Biochemist: The target is a DUF961 domain-containing protein from Collinsella.

Target sequence: MAYKLDLNGHRFFLAGNSIAYEYDRATNQRTDKIEGVRFDVVDLQNGYEHLNVLVAGAPTLLFDPDNDEIPTGTEVVFTNLNARPYVGRNGRIAVTASADACRLANQQRGKE

Starting antibody Fv, heavy (H:) and light (L:) chains each numbered sequentially: VH: QVQLQQSGPGLVKPSGTLSLTCAVSGASITSGRYLSWVRQSPGRGLEWIGGILVGGNTYYSPSLKSRVTMSVDQPKNQFSLHLTSVTAADTAVYYCARTFQELIYWGQGTLVTVSS VL: DIQLTQSPSSLSVSVGDRVTITCRASQAISSALAWYQQKPGKAPKLLLYAASILQSGVPSRFSGSGSGTDFTLTISSLQPEDFATYYCQHYNAYWFFGGGTKVEIK

Backbone model:
């Protein structure tokens, strides 16, 4: 049984967002199938370490990675954030994380 | 508030092309927004036609892919659907939709009848 | 290809009843599952997304649960305005809809 990390009360700054594509394990190549969006965030309560959070579903981005710069200190909030550590292939501890939604902290829920 | 207004002819002849436009107000159709079309025929449920990720790929329903084209006109804040070689089976109410995160906005629906 | 099977296809119920509608996926899917309500002549209205998250402005009598292949929409106490057709949807770049469940007055 793997631990789940308790990130309740943590604050996150957005460092990036990108479309999450499914990879074909047999060819080790990206497919055109979309899993959702990956949010690269900085955890303010964990030494400013990065966390990569998958939000499955619609492929919509908060910022255009090719044309936008994300303002420093852009805070985001996740709905039902779930993170757990695992031992990676190199023997080091890594974290897998997912959430049901992600929005800008100053955005009213259910509005743009 | 965000609104989607559909326009286009409600009557199309067999073998012709169905063309619809969806105009978005109250929000921009910029990179990272997902623009889609859905139809609903009598006696059948909702059927997804396709979608465009602005700044990314276009995706079509496999059953319609050979006959469907969608496009975006960012300066006009509009997106469009074209379905070629229509038959009576394409008679349906057509909806456009715009998705951003959990937010989805629908057009009012357009009944398109394929008839001589 | 993912198929969503809703059951039942229709329900005949009374105001105040607890209503349960199921949506089964042909293979395991993510929690990217939405529920819509549709009344005649209107566009679908989003009730829930991510299987269980209530959309803003939707009454708390609506709830959702499930994961993998089995998902459920529940109306805890049916109101007169809840007579409608309900659809499940699995969403990513591709959208998959269930066949619908018509909830009618008994």
């Amino acid at each position: 049984m793997a631990y789940k990390l308790d990130l309740n009360g943590h604050r996150f700054f957005l460092a990036g967002n990108s479309i999450a594509y499914e990879y074909d394990r047999a060819t080790n190549q990206r497919t055109d199938k979309i899993e959702g969006v990956r949010f690269d965030v900085v955890d303010l309560q964990n030494g400013y370490e990065h966390l990569n959070v998958l939000v499955a579903g619609a492929p919509t981005l908060l910022f255009d990675p090719d044309n936008d710069e994300i303002p420093t200190g852009t805070e985001v909030v996740f709905t039902n954030l779930n993170a757990r550590p695992y031992v990676g292939r190199n023997g080091r501890i890594a974290v897998t994380a997912s959430a049901d939604a992600c929005r800008l902290a100053n955005q009213q829920r259910g509005k743009e | 508030q965000v609104q989607l207004q559909q326009s286009g002819p409600g009557l199309v002849k067999p073998s012709g092309t169905l063309s619809l436009t969806c105009a978005v107000s109250g929000a921009s159709i910029t990179s990272g927004r997902y623009l889609s079309w859905v139809r609903q025929s009598p006696g059948r449920g909702l059927e997804w036609i396709g979608g465009i990720l602005v700044g990314g790929n276009t995706y079509y329903s496999p059953s319609l892919k050979s006959r469907v084209t969608m496009s975006v006109d960012q300066p006009k804040n509009q997106f469009s659907l074209h379905l070629t070689s229509v038959t009576a089976a394409d008679t349906a109410v057509y909806y456009c939709a715009r998705t951003f995160q959990e937010l989805i906005y629908w057009g009012q629906g357009t009944l398109v009848t394929v008839s001589s | 290809d993912i198929q969503l099977t809703q059951s039942p296809s229709s329900l005949s119920v009374s105001v105040g009843d607890r209503v349960t509608i199921t949506c089964r996926a042909s293979q395991a899917i993510s929690s990217a599952l939405a529920w819509y309500q549709q009344k005649p002549g209107k566009a679908p209205k989003l009730l829930l997304y991510a299987a269980s998250i209530l959309q803003s402005g939707v009454p708390s009598r609506f709830s959702g649960s499930g994961s993998g292949t089995d998902f459920t929409l529940t109306i805890s106490s049916l109101q007169p305005e809840d007579f409608a057709t309900y659809y499940c949807q699995h969403y990513n770049a591709y959208w998959f809809f269930g066949g619908g469940t018509k909830v009618e007055i008994k």

All structures and rankings here come from computation, with no affinity measured.

What does changing H:glycine 56 to isoleucine do?

Structural biologist: It ranks better and becomes the baseline. Glycine in CDR-H2 has no lasting contact, whereas isoleucine rests against target Ile19, probably burying some hydrophobic surface.

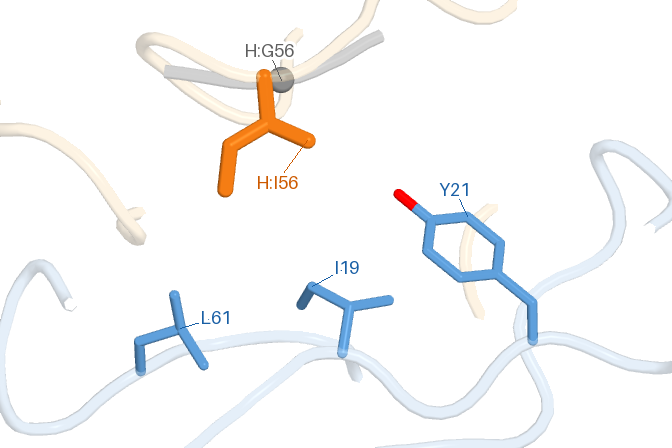
H:glycine 56 to isoleucine near target Ile19, Tyr21 and Leu61, with the old side chain gray, the new orange and target residues blue. In every panel, a dashed line is a polar contact in that particular model; the text goes by what most predictions agree on, which may be fewer bonds.

Biochemist: And H:tyrosine 105 to phenylalanine with L:tyrosine 49 to asparagine?

Structural biologist: Predicted affinity falls sharply. H:Tyr105 grazes target Gly110 and Glu112, and framework L:Tyr49 grazes target Ala101 and Arg109. Neither replacement keeps those contacts, and H:Arg33 loses its hydrogen bond to the target's Leu61 backbone. Either change could be responsible.

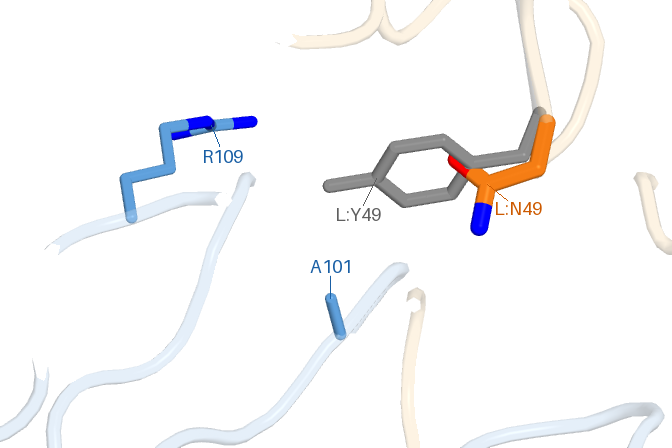
L:tyrosine 49 to asparagine near target Ala101 and Arg109.

Biochemist: What about H:leucine 53 to tyrosine with H:leucine 103 to glutamine?

Structural biologist: That ranks far worse. Leucine 53 sits against target Ile19 and Pro59; tyrosine keeps Ile19, reaches Ile34 and Thr60, and bonds to the Pro59 and Leu61 backbones. But H:Gln103 gives up leucine's contacts with target Gly110 through Glu112, and H:Arg33 and L:Leu54 lose hydrogen bonds. The larger ring may force an awkward rearrangement.

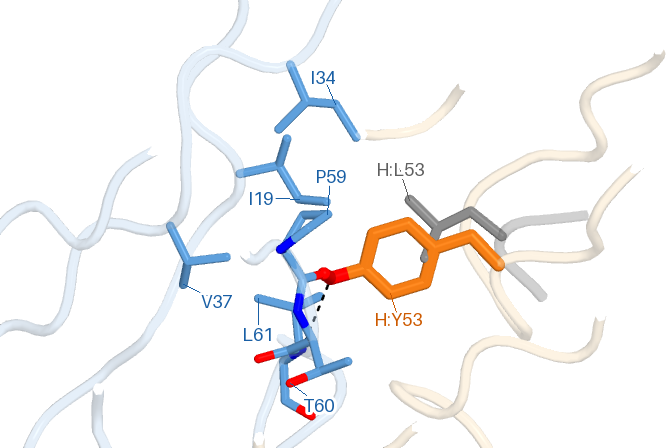
H:leucine 53 to tyrosine among target Ile19, Ile34, Val37 and Pro59 through Leu61.

Biochemist: How does H:tyrosine 59 to phenylalanine fare alongside H:threonine 99 to leucine?

Structural biologist: The modelled interaction gets stronger, and both join the baseline. Either ring at H:59 lies against target Ile34. In CDR-H3, threonine only brushes target Ala58 and Thr60, while leucine settles onto Ala58. H:Glu102 also gains a salt bridge to target Arg109. Better nonpolar packing is plausible, though neither change can claim sole credit.

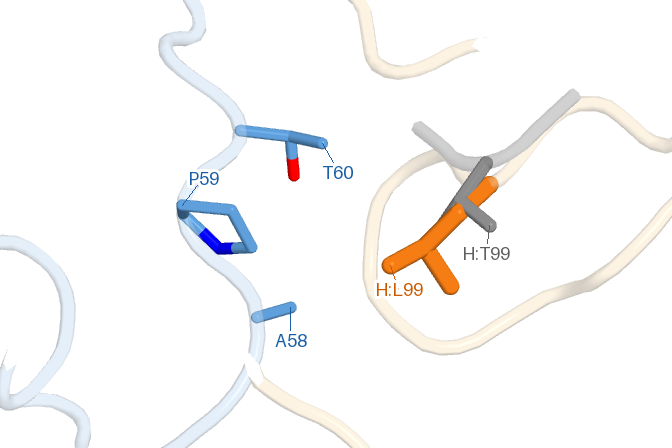
H:threonine 99 to leucine beside target Ala58, Pro59 and Thr60.

Biochemist: Next, H:arginine 33 to lysine with H:leucine 103 to glycine?

Structural biologist: The pair is predicted to stabilize the complex and is carried forward. In CDR-H1, arginine bonds to the target's Leu61 backbone, while lysine reaches both Leu61 and Leu62. Glycine gives up leucine's current contact with target Arg109, but H:Phe100 gains Gly110 and Lys111, perhaps because the loop has more freedom. H:Ile56 slips off target Ile19.

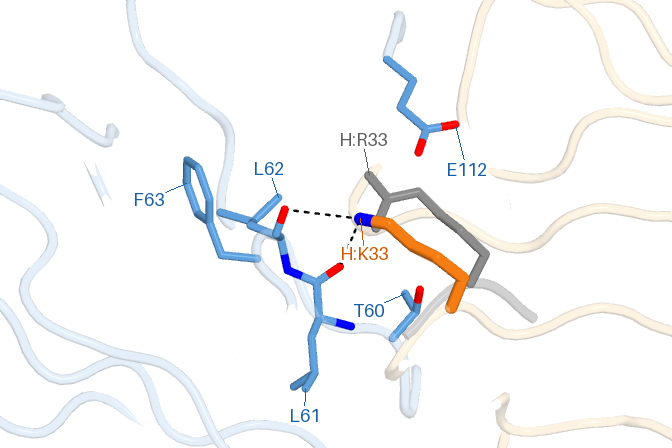
H:arginine 33 to lysine near target Thr60 through Phe63 and Glu112.

Biochemist: Suppose we change H:leucine 99 to phenylalanine and L:alanine 50 to asparagine?

Structural biologist: The design ranks far worse, and its placement on the target is unreliable. In the baseline, H:Leu99 touches target Ala58 and forms a backbone hydrogen bond with Thr60, while L:Ala50 meets target Asp100. Both replacements are larger, so crowding is possible.

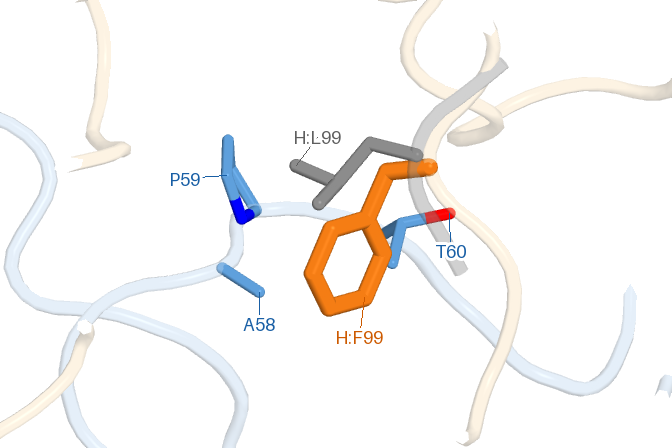
H:leucine 99 to phenylalanine, overlaid on the baseline pose, near target Ala58 through Thr60.

Biochemist: And H:threonine 30 to leucine alone?

Structural biologist: Predicted affinity falls. Threonine has no regular partner, and leucine merely skims target Asp68, an unpromising neighbour for a hydrocarbon. H:Gly32 gains a backbone bond to target Thr60 while H:Glu102 loses packing against Gly110. These shifts don't clearly explain the drop.

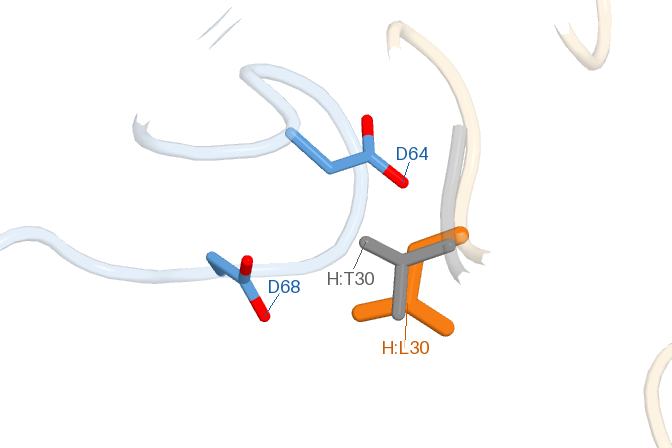
H:threonine 30 to leucine near target Asp64 and Asp68.

Biochemist: What happens with H:lysine 33 to glycine?

Structural biologist: The modelled interaction gets much weaker, with no dependable binding arrangement. Glycine cannot supply lysine's hydrogen bonds to the target's Leu61 and Leu62 backbones, and may also loosen the loop. A long hydrogen-bond donor seems important here.

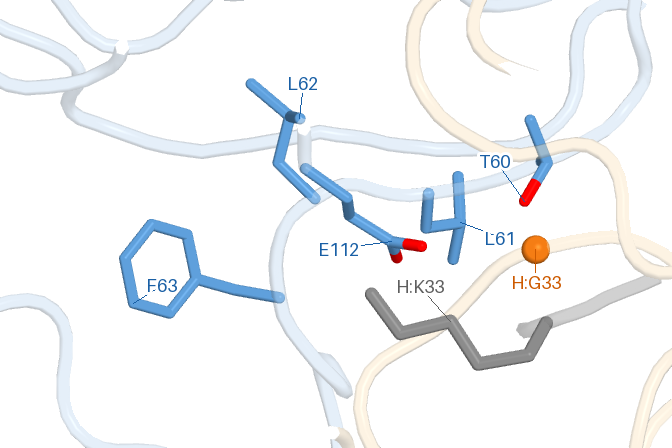
H:lysine 33 to glycine, overlaid on the baseline pose, near target Thr60 through Phe63 and Glu112.

Biochemist: How about H:glycine 32 to histidine plus L:asparagine 92 to histidine?

Structural biologist: They are predicted to destabilize the complex severely, leaving its geometry uncertain. H:Gly32 ordinarily bonds backbone to backbone with target Leu61, and L:Asn92 in CDR-L3 bonds to the target's Ile34 and Gly57 backbones. A ring might obstruct either close approach.

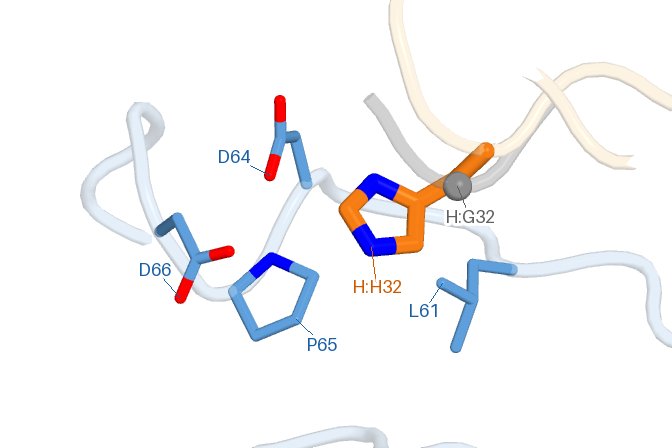
H:glycine 32 to histidine near target Leu61, Asp64, Pro65 and Asp66.

Biochemist: What does the round with H:glutamine 101 to proline show?

Structural biologist: A steep fall in predicted affinity. Glutamine lies against target Phe39 and Thr60 and bonds to the Thr60 backbone. Proline touches Thr60 and Leu62 but cannot donate a hydrogen bond. H:Lys33 also loses its backbone partners, and H:Arg98 its salt bridge to target Glu112, suggesting that the disturbance spreads.

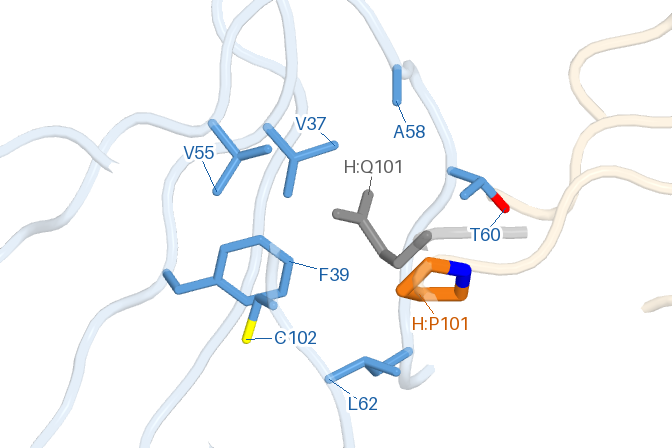
H:glutamine 101 to proline among target Phe39, Thr60, Leu62 and their neighbours.

Biochemist: And H:phenylalanine 59 to leucine with L:asparagine 92 to leucine?

Structural biologist: This ranks far below the baseline. H:Leu59 loses the ring's contact with target Ile34. L:Leu92 still touches target Gly57, but lacks the amide to bond with the Ile34 and Gly57 backbones. Both losses affect the same patch, and either could matter.

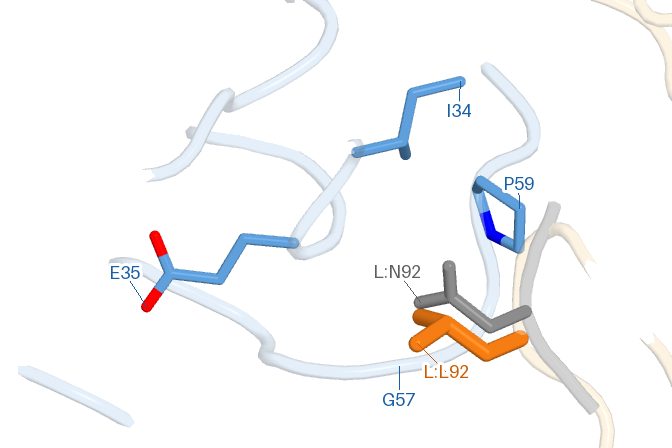
L:asparagine 92 to leucine near target Ile34, Glu35, Gly57 and Pro59.

Biochemist: What of H:tyrosine 34 to lysine with L:alanine 50 to phenylalanine?

Structural biologist: The modelled interaction weakens greatly, and no trustworthy placement emerges. Lysine removes a ring from target Pro59, while phenylalanine adds bulk where alanine meets target Asp100. Either could be a poor fit.

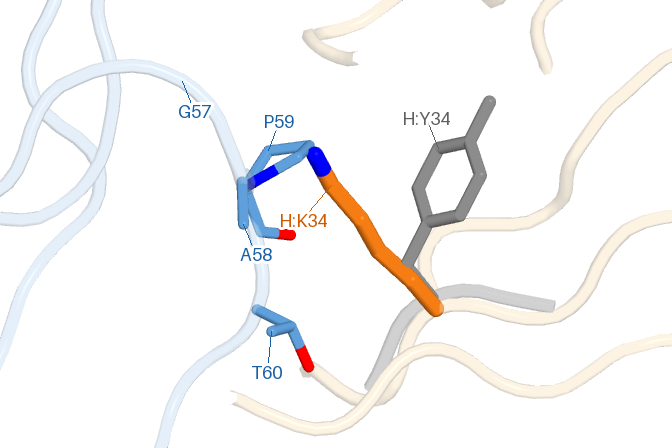
H:tyrosine 34 to lysine, overlaid on the baseline pose, near target Gly57 through Thr60.

Biochemist: Now H:leucine 99 to tryptophan with H:tyrosine 105 to lysine?

Structural biologist: Predicted affinity drops a long way. Tryptophan preserves leucine's contacts with target Ala58 and Thr60, but lysine loses tyrosine's packing and hydrogen bond at target Glu112. H:Lys33 and L:Asn92 each lose a bond too. The missing tyrosine is a suspect, though tryptophan's bulk may contribute.

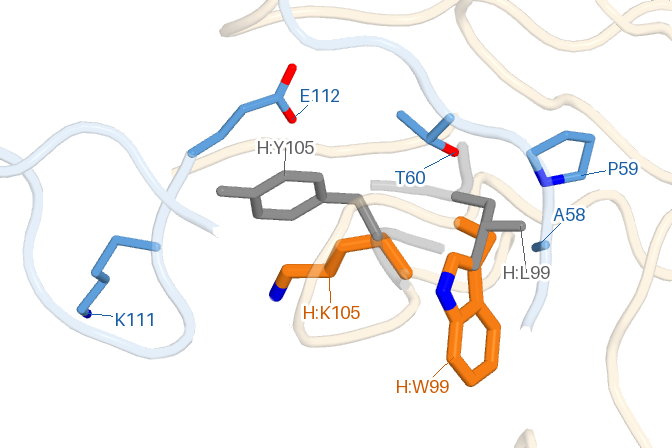
H:leucine 99 to tryptophan and H:tyrosine 105 to lysine near target Ala58 through Thr60, Lys111 and Glu112.

Biochemist: How does L:leucine 54 to proline compare?

Structural biologist: It ranks about the same, so the baseline stays. This CDR-L2 position loses its backbone hydrogen bond to target Arg109, which apparently contributes little.

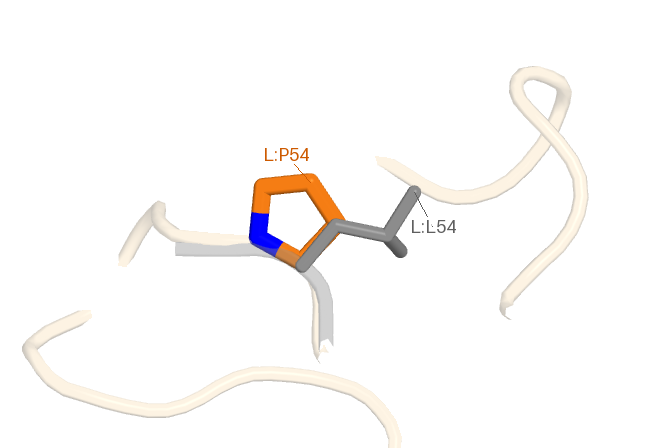
L:leucine 54 to proline, with no target residue near enough to draw.

Biochemist: And H:tyrosine 34 to arginine with L:asparagine 92 to aspartate?

Structural biologist: Together they are predicted to destabilize the complex badly, and the binding arrangement is unresolved. Arginine replaces the ring against target Pro59 with a charge. Aspartate resembles asparagine in shape but cannot normally donate hydrogen bonds to the target's Ile34 and Gly57 backbones. Their effects can't be separated.

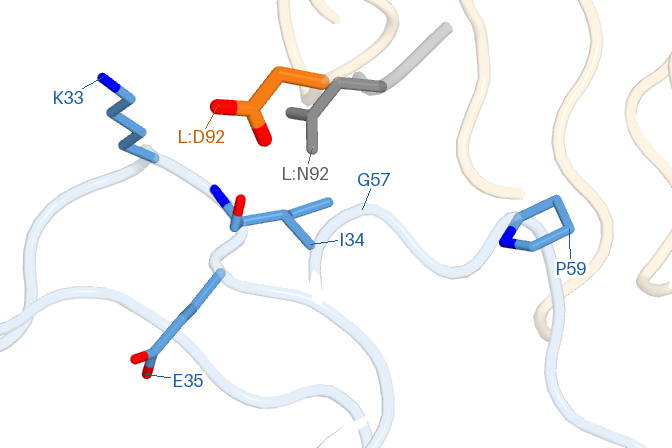
L:asparagine 92 to aspartate near target Lys33 through Glu35, Gly57 and Pro59.

Biochemist: What about H:tyrosine 34 to phenylalanine?

Structural biologist: Predicted affinity is essentially unchanged, and the baseline keeps tyrosine. Both rings lie against target Pro59, so the hydroxyl seems dispensable.

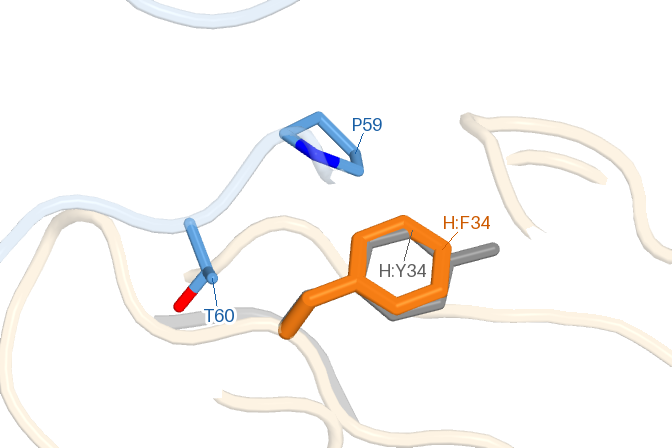
H:tyrosine 34 to phenylalanine beside target Pro59 and Thr60.

Biochemist: Which design is best overall, and what does this target want?

Structural biologist: The round-five baseline, carrying H:Lys33, H:Ile56, H:Phe59, H:Leu99 and H:Gly103, ranks far better than the start and has a confidently predicted interface.

Its sequence: VH: QVQLQQSGPGLVKPSGTLSLTCAVSGASITSGKYLSWVRQSPGRGLEWIGGILVGINTFYSPSLKSRVTMSVDQPKNQFSLHLTSVTAADTAVYYCARLFQEGIYWGQGTLVTVSS VL: DIQLTQSPSSLSVSVGDRVTITCRASQAISSALAWYQQKPGKAPKLLLYAASILQSGVPSRFSGSGSGTDFTLTISSLQPEDFATYYCQHYNAYWFFGGGTKVEIK

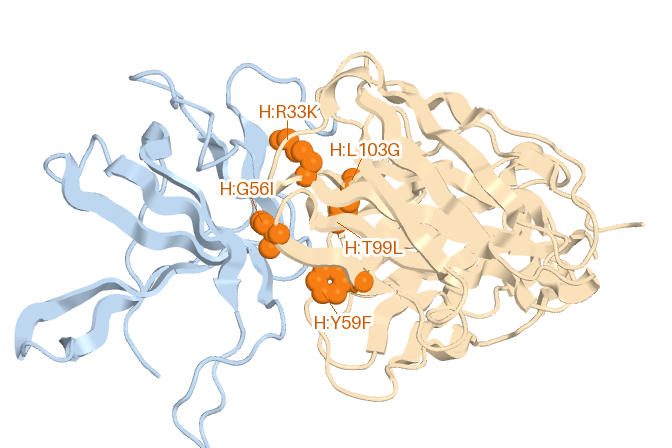
The whole final complex, with the target pale blue, the binder pale orange and changed side chains as orange spheres.

The predictions favor a binder that grips the target's loop from Gly57 to Leu62, pairing backbone hydrogen bonds with nonpolar packing. They favor donors at H:Lys33, H:Gln101 and L:Asn92, an aromatic ring at H:34 against target Pro59, and leucine at H:99 against target Ala58. On the flanks, H:Leu53 and H:Phe59 cover target Ile19 and Ile34, while H:Arg98, H:Phe100, H:Glu102 and H:Tyr105 hold the target's Gly110 to Glu112 tail.

The clearest things to avoid are glycine at H:33, proline at H:101 and, less severely, leucine at H:30. Paired changes also argue, with less certainty, against larger residues at H:32, H:53 and L:50, aromatics at H:99, positive charge at H:34, and replacing H:Tyr105, L:Tyr49 or L:Asn92.